# Recognition of a Phospholipase A2 by a Helical Minibinder

Target, phospholipase A2 from Falconidae: MDKGFSSLSYFNKSLSPAYGSLWELHKMITKTTGKNALLHYSSYGCYCGLGGRGQPKDATDRCCQLHDTCYNSLQSYRCNAKMQGYHYGWRSGSPSCREGSWCAQLSCECDRSLALCLRRSIGSYSKRYCFYPKLWCR

Starting binder, 68 residues: QINPKKLYYKLILIILIIMKKKVEALLEAVGGTSPELKKLISEIEEHMELAKEKEKPAEEEFEAKLAQ

A model of the two together, with the target as the first chain:
Amino acid sequence: MDKGFSSLSYFNKSLSPAYGSLWELHKMITKTTGKNALLHYSSYGCYCGLGGRGQPKDATDRCCQLHDTCYNSLQSYRCNAKMQGYHYGWRSGSPSCREGSWCAQLSCECDRSLALCLRRSIGSYSKRYCFYPKLWCR
Amino acid sequence: QINPKKLYYKLILIILIIMKKKVEALLEAVGGTSPELKKLISEIEEHMELAKEKEKPAEEEFEAKLAQ
Repeated sequence: MDKGFSSLSYFNKSLSPAYGSLWELHKMITKTTGKNALLHYSSYGCYCGLGGRGQPKDATDRCCQLHDTCYNSLQSYRCNAKMQGYHYGWRSGSPSCREGSWCAQLSCECDRSLALCLRRSIGSYSKRYCFYPKLWCR
Repeated sequence: QINPKKLYYKLILIILIIMKKKVEALLEAVGGTSPELKKLISEIEEHMELAKEKEKPAEEEFEAKLAQ
């Protein structure tokens, strides 16, 4: 937590590529949507954040459901997307995945798809699903 | 009488308070002028208010169940 803030993105640049995909995901979502990803999407609905079951609550939650499926697919091929670092840039205001190992490229594409989906759905984002107790998901 | 929903939101609020204090200390350490850290503090404060707002409906729901 203490070391995850966007101002710290310049911290220790020579060591940044060793960090996992969740750090890359946080940065990508924050820049793509303009909302801090940890605060806005780490506890949203039934699928955004930890866990995942039941009926997704809205379009934003469906984006997270698809992303969970994307990561699960990679895990079945021995690609731990949560820990996989990758390189990406920006093209016309959207993330653009760069070449890397197949696991790095696919992890980046899972994250890129989520970031774009969340941006498309931002108009229906509802505070009532923030901090949603996951036990209520059926 | 323990209200699990209200307790959940109180724990979230405690976490946000701790996070805010740490970001404030970081802002001071870098000279107090980082627009990015100031924006983050504001977003944390908004989420603190949201967690506080959720406590009242959770308390009302729990009290209604006890009255049955």

The site spans two main stretches of the target, Gly34 to His40 and Tyr125 to Trp136, which offer nonpolar side chains and exposed backbone. The binder's first helix lies against target Leu39, Phe131, Pro133 and Trp136, while its second makes hydrogen bonds to both stretches.

All structures and effects described here are computed predictions for the interface, not measurements. Each design alters the template, meaning the best binder so far.

## Design 1

Compared with the starting template, the binder carrying Leu16Val and Ala51Leu shows a large loss of predicted affinity. Both original residues only graze target Phe131. The variant has no reliable docked position, so the contacts leave the cause open.

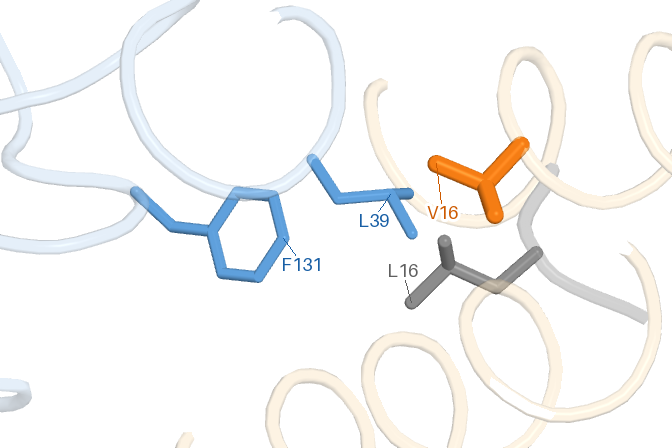
Leu16Val near target Leu39 and Phe131, with the old side chain gray, the new one orange and target residues blue. Throughout, dashed lines are the polar contacts of just the one model drawn; the text counts only contacts that most of the models share.

## Design 2

With Tyr8Ile and Leu37Met, the binder is expected to bind far less avidly. Binder Tyr8 rests on target Phe131 and Pro133 and hydrogen-bonds to the Phe131 backbone. An isoleucine side chain cannot make that bond, which may matter, but no trustworthy complex emerges to check this.

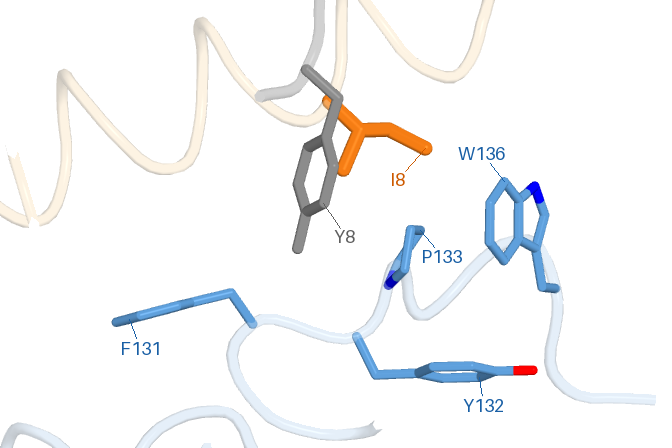
Tyr8Ile beside target Phe131, Tyr132, Pro133 and Trp136.

## Design 3

When Ile12Tyr and Leu40Ile enter the binder, predicted affinity falls steeply. Originally, binder Ile12 meets target Phe131 and binder Leu40 meets target Asn36. Added bulk or altered branching could spoil either fit, though the variant's placement is uncertain.

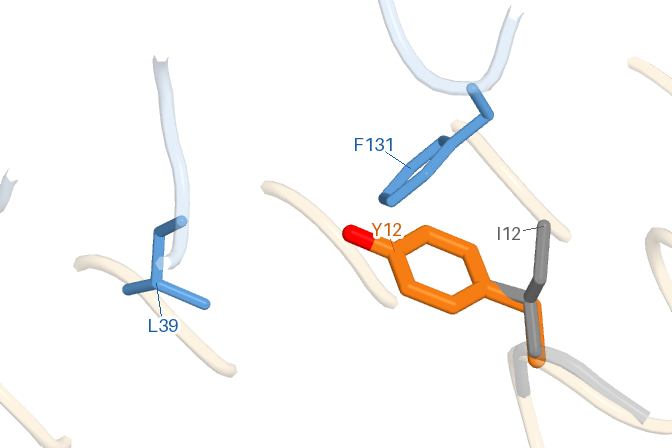
Ile12Tyr near target Leu39 and Phe131, with the variant superimposed on the template's pose.

## Design 4

Leu16Ile with Glu43Gln greatly weakens the modelled interaction. Both original residues make only glancing contacts, including with target Leu39. The variant cannot be placed reliably, and why such conservative changes cost so much is unexplained.

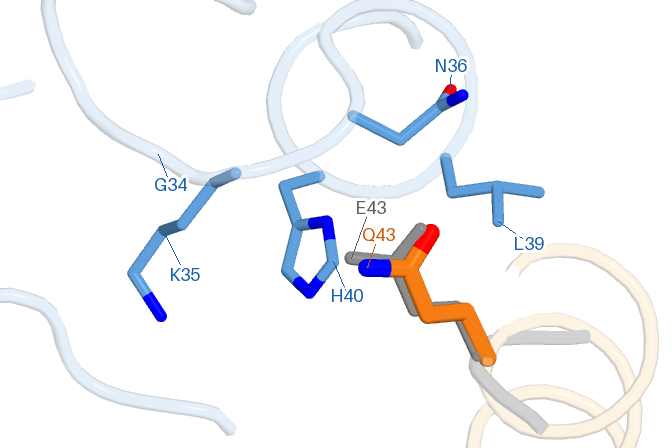
Glu43Gln near target Lys35, Asn36, Leu39 and His40.

## Design 5

Relative to the template, the binder carrying His47Phe and Glu63Gln gains predicted affinity. Binder Phe47 gives up histidine's hydrogen bond to the target Leu39 backbone but still sits against target Leu39, His40 and Phe131. A more hydrophobic ring plausibly suits this largely nonpolar patch.

Binder residue 63 makes no lasting contact in either form. Elsewhere, binder Tyr9 now meets target Phe131, while binder Lys39 loses its bond to target Gly34. Both changes pass into the template.

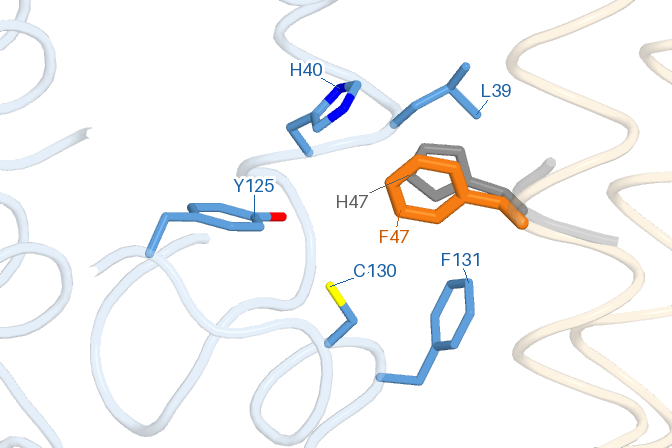
His47Phe among target Leu39, His40, Tyr125, Cys130 and Phe131.

## Design 6

With Phe47His and Met48Gln, the binder is predicted to bind less avidly. Histidine recovers its bond to the target Leu39 backbone, and binder residue 48 stays off the interface. This reversal suggests that nonpolar packing at position 47 outweighs the bond, although Met48Gln could contribute.

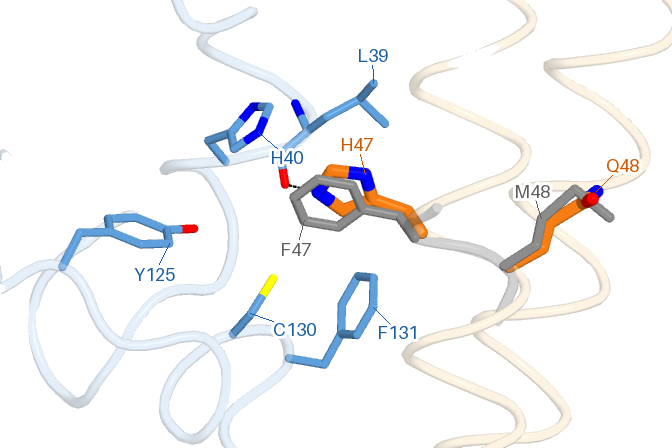
Phe47His and Met48Gln, with target Leu39, His40 and Phe131.

## Design 7

When Lys21Glu and Pro57Val are introduced, predicted affinity roughly holds. Neither position engages the target steadily, before or after, and the template is kept.

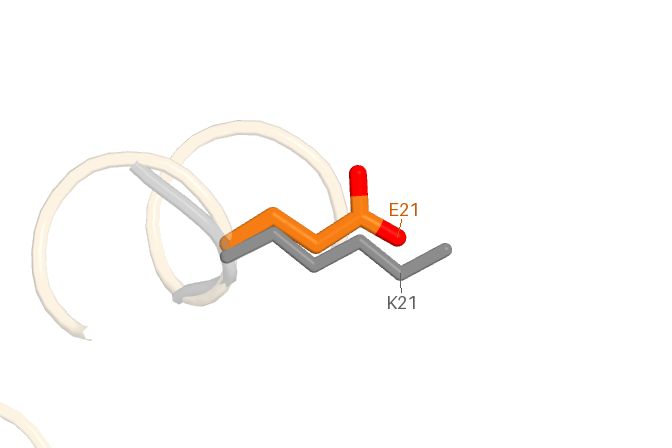
Lys21Glu, with no target residue close enough to draw.

## Design 8

Phe47Gly with Lys65Leu severely weakens the computed interaction. Glycine removes the ring that lay against target Leu39, His40 and Phe131, leaving only a faint touch on Phe131 and probably a cavity. Binder Tyr9 and Lys54 also lose their packing against target Phe131, although binder Leu16 gains some. Binder residue 65 remains outside the interface.

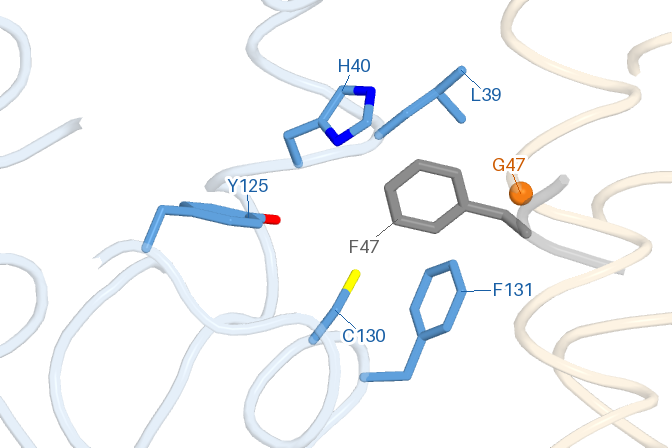
Phe47Gly facing target Leu39, His40 and Phe131.

## Design 9

Against the template, the binder carrying Ser34Lys and Glu43Phe shows a large drop in predicted affinity. Binder Ser34 is a loop residue with no regular partner, while binder Glu43 skims target Lys35, Asn36, Leu39 and His40. A rigid ring might crowd that region, but there is no dependable complex to inspect.

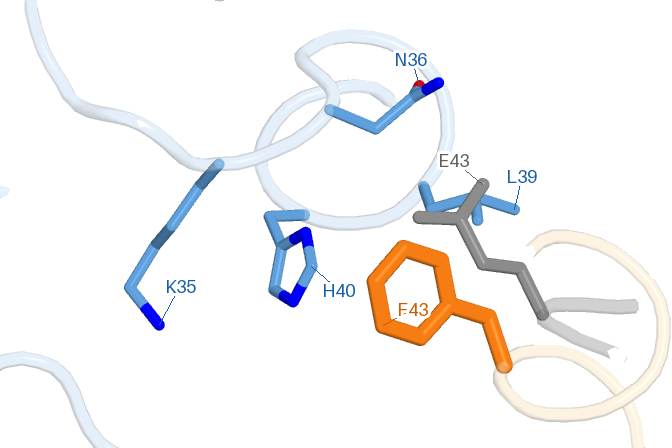
Glu43Phe near target Lys35, Asn36, Leu39 and His40.

## Design 10

With Ser34Leu and Glu36Pro, the binder is expected to bind much as before. Neither the old nor the new residues hold onto the target, and proline may be tolerated because it falls near the start of the second helix. Neither change is retained.

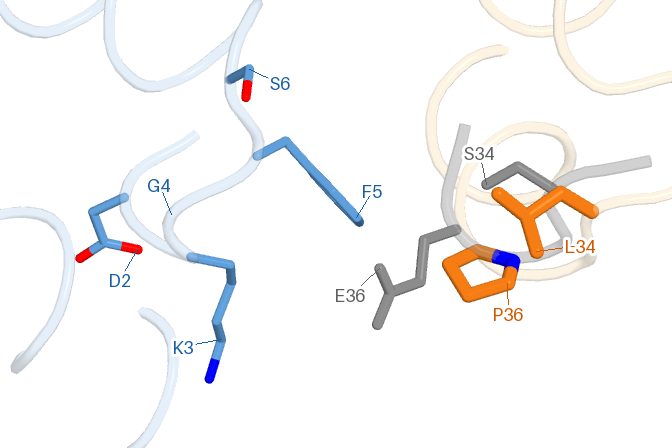
Glu36Pro and Ser34Leu near target Asp2 through Ser6.

## Design 11

When Lys5Leu and Pro57Val go into the binder, predicted affinity rises sharply. Binder Leu5 lies against target Pro133 and Trp136, as lysine did, but covers these rings without bringing a charge. Binder Val57 has no stable contact and brought no evident gain in design 7, so Lys5Leu is the likelier cause, though it is not tested alone.

In addition, binder Glu43 now hydrogen-bonds to the target Asn36 backbone, and binder Lys54 settles against target Cys130. This design becomes the template.

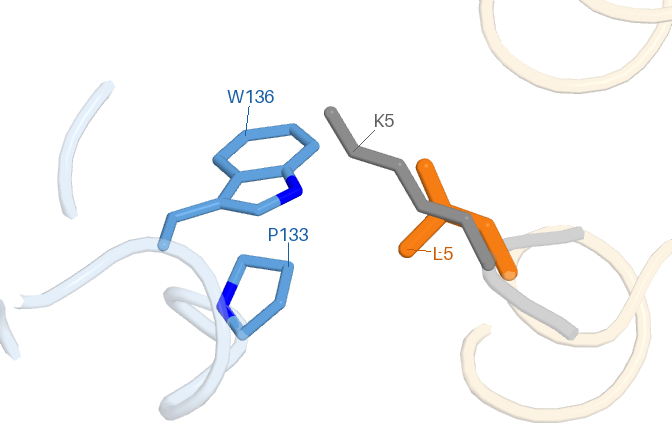
Lys5Leu beside target Pro133 and Trp136.

## Design 12

Glu43Asn with Glu46Ile greatly weakens the predicted interaction. Binder Asn43, perhaps too short, loses the bond to target Asn36 and merely brushes target Leu39. Binder residue 46 only grazes target Lys127 in either form. Binder Phe47 and Lys54 also lose their packing against target Cys130.

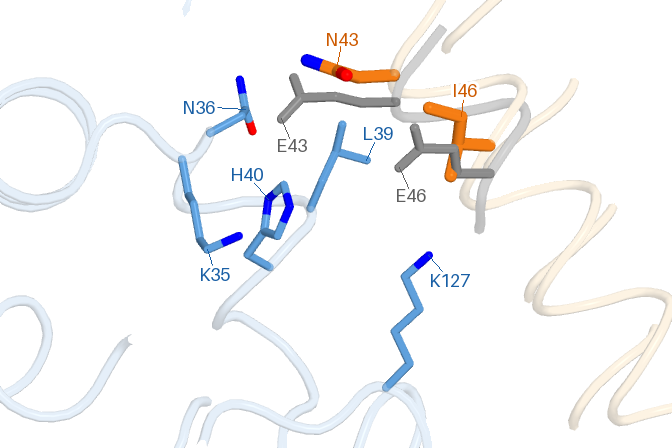
Glu43Asn and Glu46Ile, with target Asn36, Leu39 and Lys127.

## Design 13

Compared with the template, the binder carrying Met19Trp and Val30His shows essentially unchanged predicted affinity. Binder Trp19 presses against target Leu38 and Leu39, which methionine scarcely reached, and binder His30 lightly touches target Ser6. The extra contact brings no clear benefit, and the template stands.

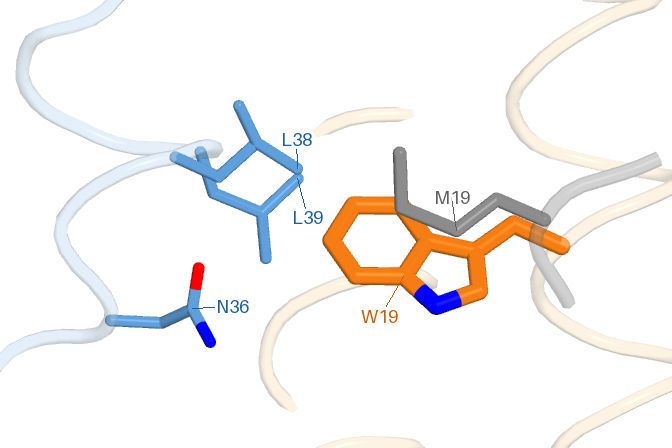
Met19Trp beside target Asn36, Leu38 and Leu39.

## Design 14

With Glu36Arg and Glu43Arg, the modelled binder binds less avidly. Binder Arg43 trades the bond to target Asn36 for packing against target Leu39 and His40, while binder residue 36 remains unengaged. Positive charge near target Lys35 may be unwelcome, and binder Phe47 and Lys54 again lose packing against target Cys130.

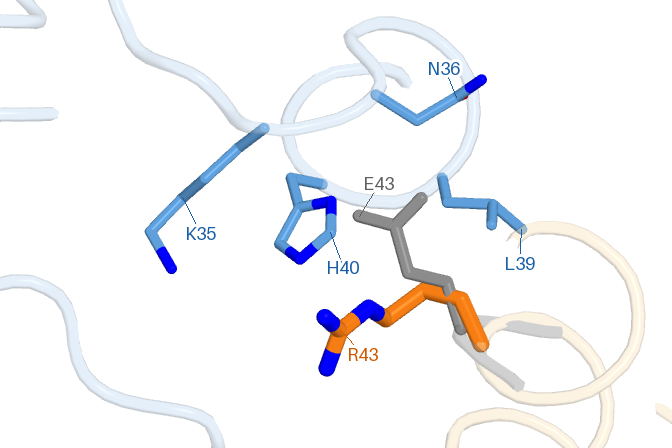
Glu43Arg near target Lys35, Asn36, Leu39 and His40.

## Design 15

When the binder takes Lys21Glu and Val30Thr, computed affinity stays about level. Both positions lack persistent target contacts in either form, and neither change is carried forward.

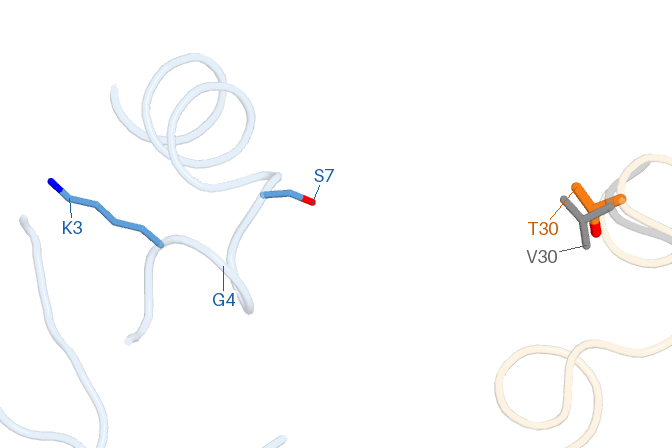
Val30Thr near target Lys3, Gly4 and Ser7.

## Design 16

Leu37Trp with Leu50Met sharply weakens the modelled interaction. Binder Trp37 gains contact with target Phe5, and binder Met50 keeps leucine's partners, target Lys127, Cys130 and Phe131. The losses lie elsewhere, including the bond to target Asn36 and binder Tyr9's contact with target Phe131. Either change might shift how the helices sit.

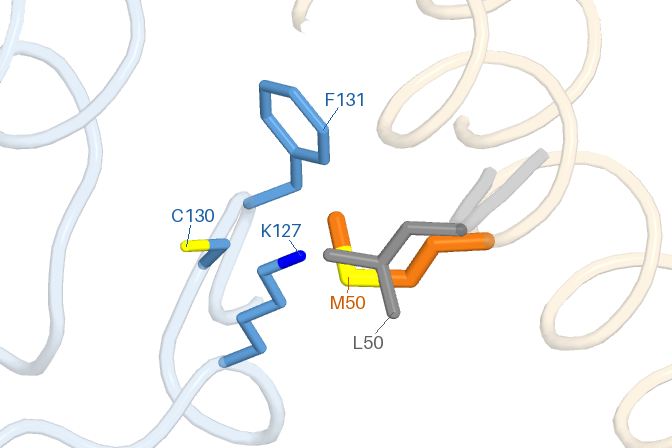
Leu50Met beside target Lys127, Cys130 and Phe131.

## Design 17

Relative to the template, the binder carrying Val30Tyr and Glu43Thr shows little difference in predicted affinity. Binder Thr43 loses the bond to target Asn36 but leans on target Leu39, possibly compensating through its methyl group. Binder residue 30 has no steady partner, and the template is unchanged.

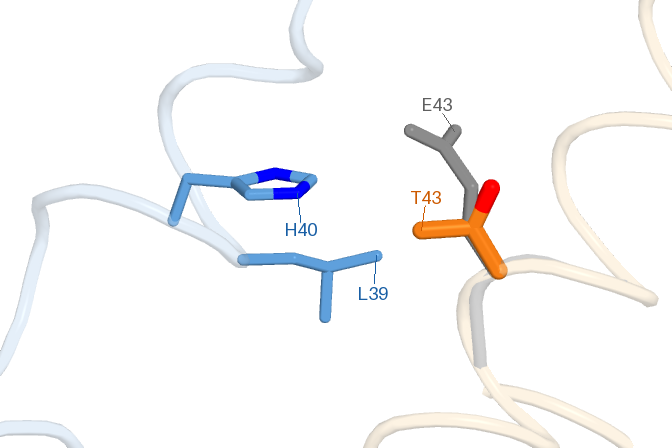
Glu43Thr near target Leu39 and His40, with the old binder superimposed on the new pose.

## Design 18

With Leu50Val and Lys54Leu, the binder is predicted to bind far less avidly. The smaller binder Val50 keeps target Lys127 but no longer reaches Cys130 or Phe131. Binder Leu54 rests only on target Arg128, forfeiting lysine's bonds to the target backbone at Arg128 and Cys130 and its packing against Cys130 and Phe131. Either loss could account for the result.

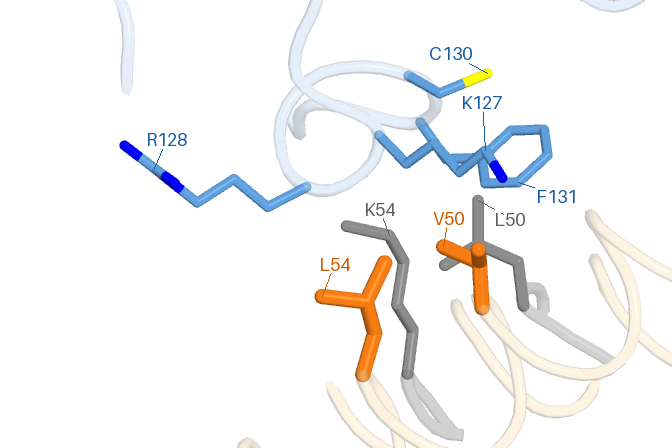
Lys54Leu and Leu50Val, with target Lys127, Arg128, Cys130 and Phe131.

## Design 19

When Leu37Gln and Phe47Tyr are introduced, predicted affinity falls. Binder Tyr47 preserves the ring's contacts and adds a hydrogen bond to target Tyr125, while binder residue 37 stays unengaged. However, binder Glu43 loses its bond to target Asn36, and binder Lys54 its packing against target Cys130. Accommodating the hydroxyl may cost more than its bond returns.

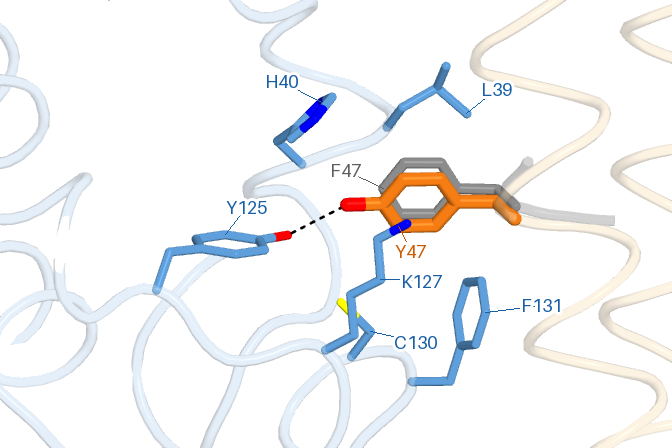
Phe47Tyr among target Leu39, His40, Tyr125, Cys130 and Phe131.

## The resulting binder

The best binder is design 11, which carries Lys5Leu, His47Phe, Pro57Val and Glu63Gln and is predicted to bind far better than the start.

Final sequence: QINPLKLYYKLILIILIIMKKKVEALLEAVGGTSPELKKLISEIEEFMELAKEKEKVAEEEFQAKLAQ

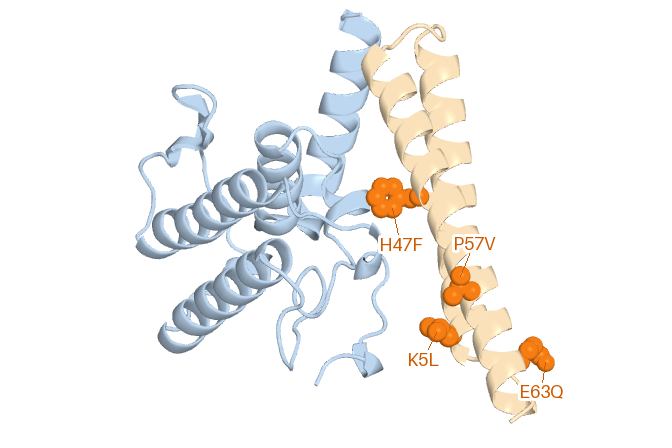
The final complex, with the target pale blue, the binder pale orange and side chains that differ from the start as orange spheres.

## What the target asks of a binder

The predictions favor nonpolar cover for the target's exposed rings. At binder position 5 they favor leucine, against target Pro133 and Trp136. At position 47 they favor phenylalanine, which bridges target Leu39 and His40 on one side and Cys130 and Phe131 on the other. Designs with histidine, tyrosine or glycine there fare worse. Binder Tyr8, Tyr9, Ile12 and Leu50 also surround target Phe131, while binder Leu40 and Ile44 meet target Asn36 and Leu39 respectively.

The favored hydrogen bonds go to the target's backbone: from binder Tyr8 to Phe131, from binder Lys39 to Gly34, from binder Glu43 to Asn36, and from binder Lys54 to Arg128 and Cys130. Position 43 appears to tolerate threonine, whereas glutamine, asparagine, arginine and phenylalanine occur there only in poorer designs.

Because the changes come in pairs, these individual preferences remain inferences. On balance, the predictions argue against trimming the side chains around target Phe131, removing the polar groups at binder positions 8 and 54, or adding a contact at the expense of existing ones.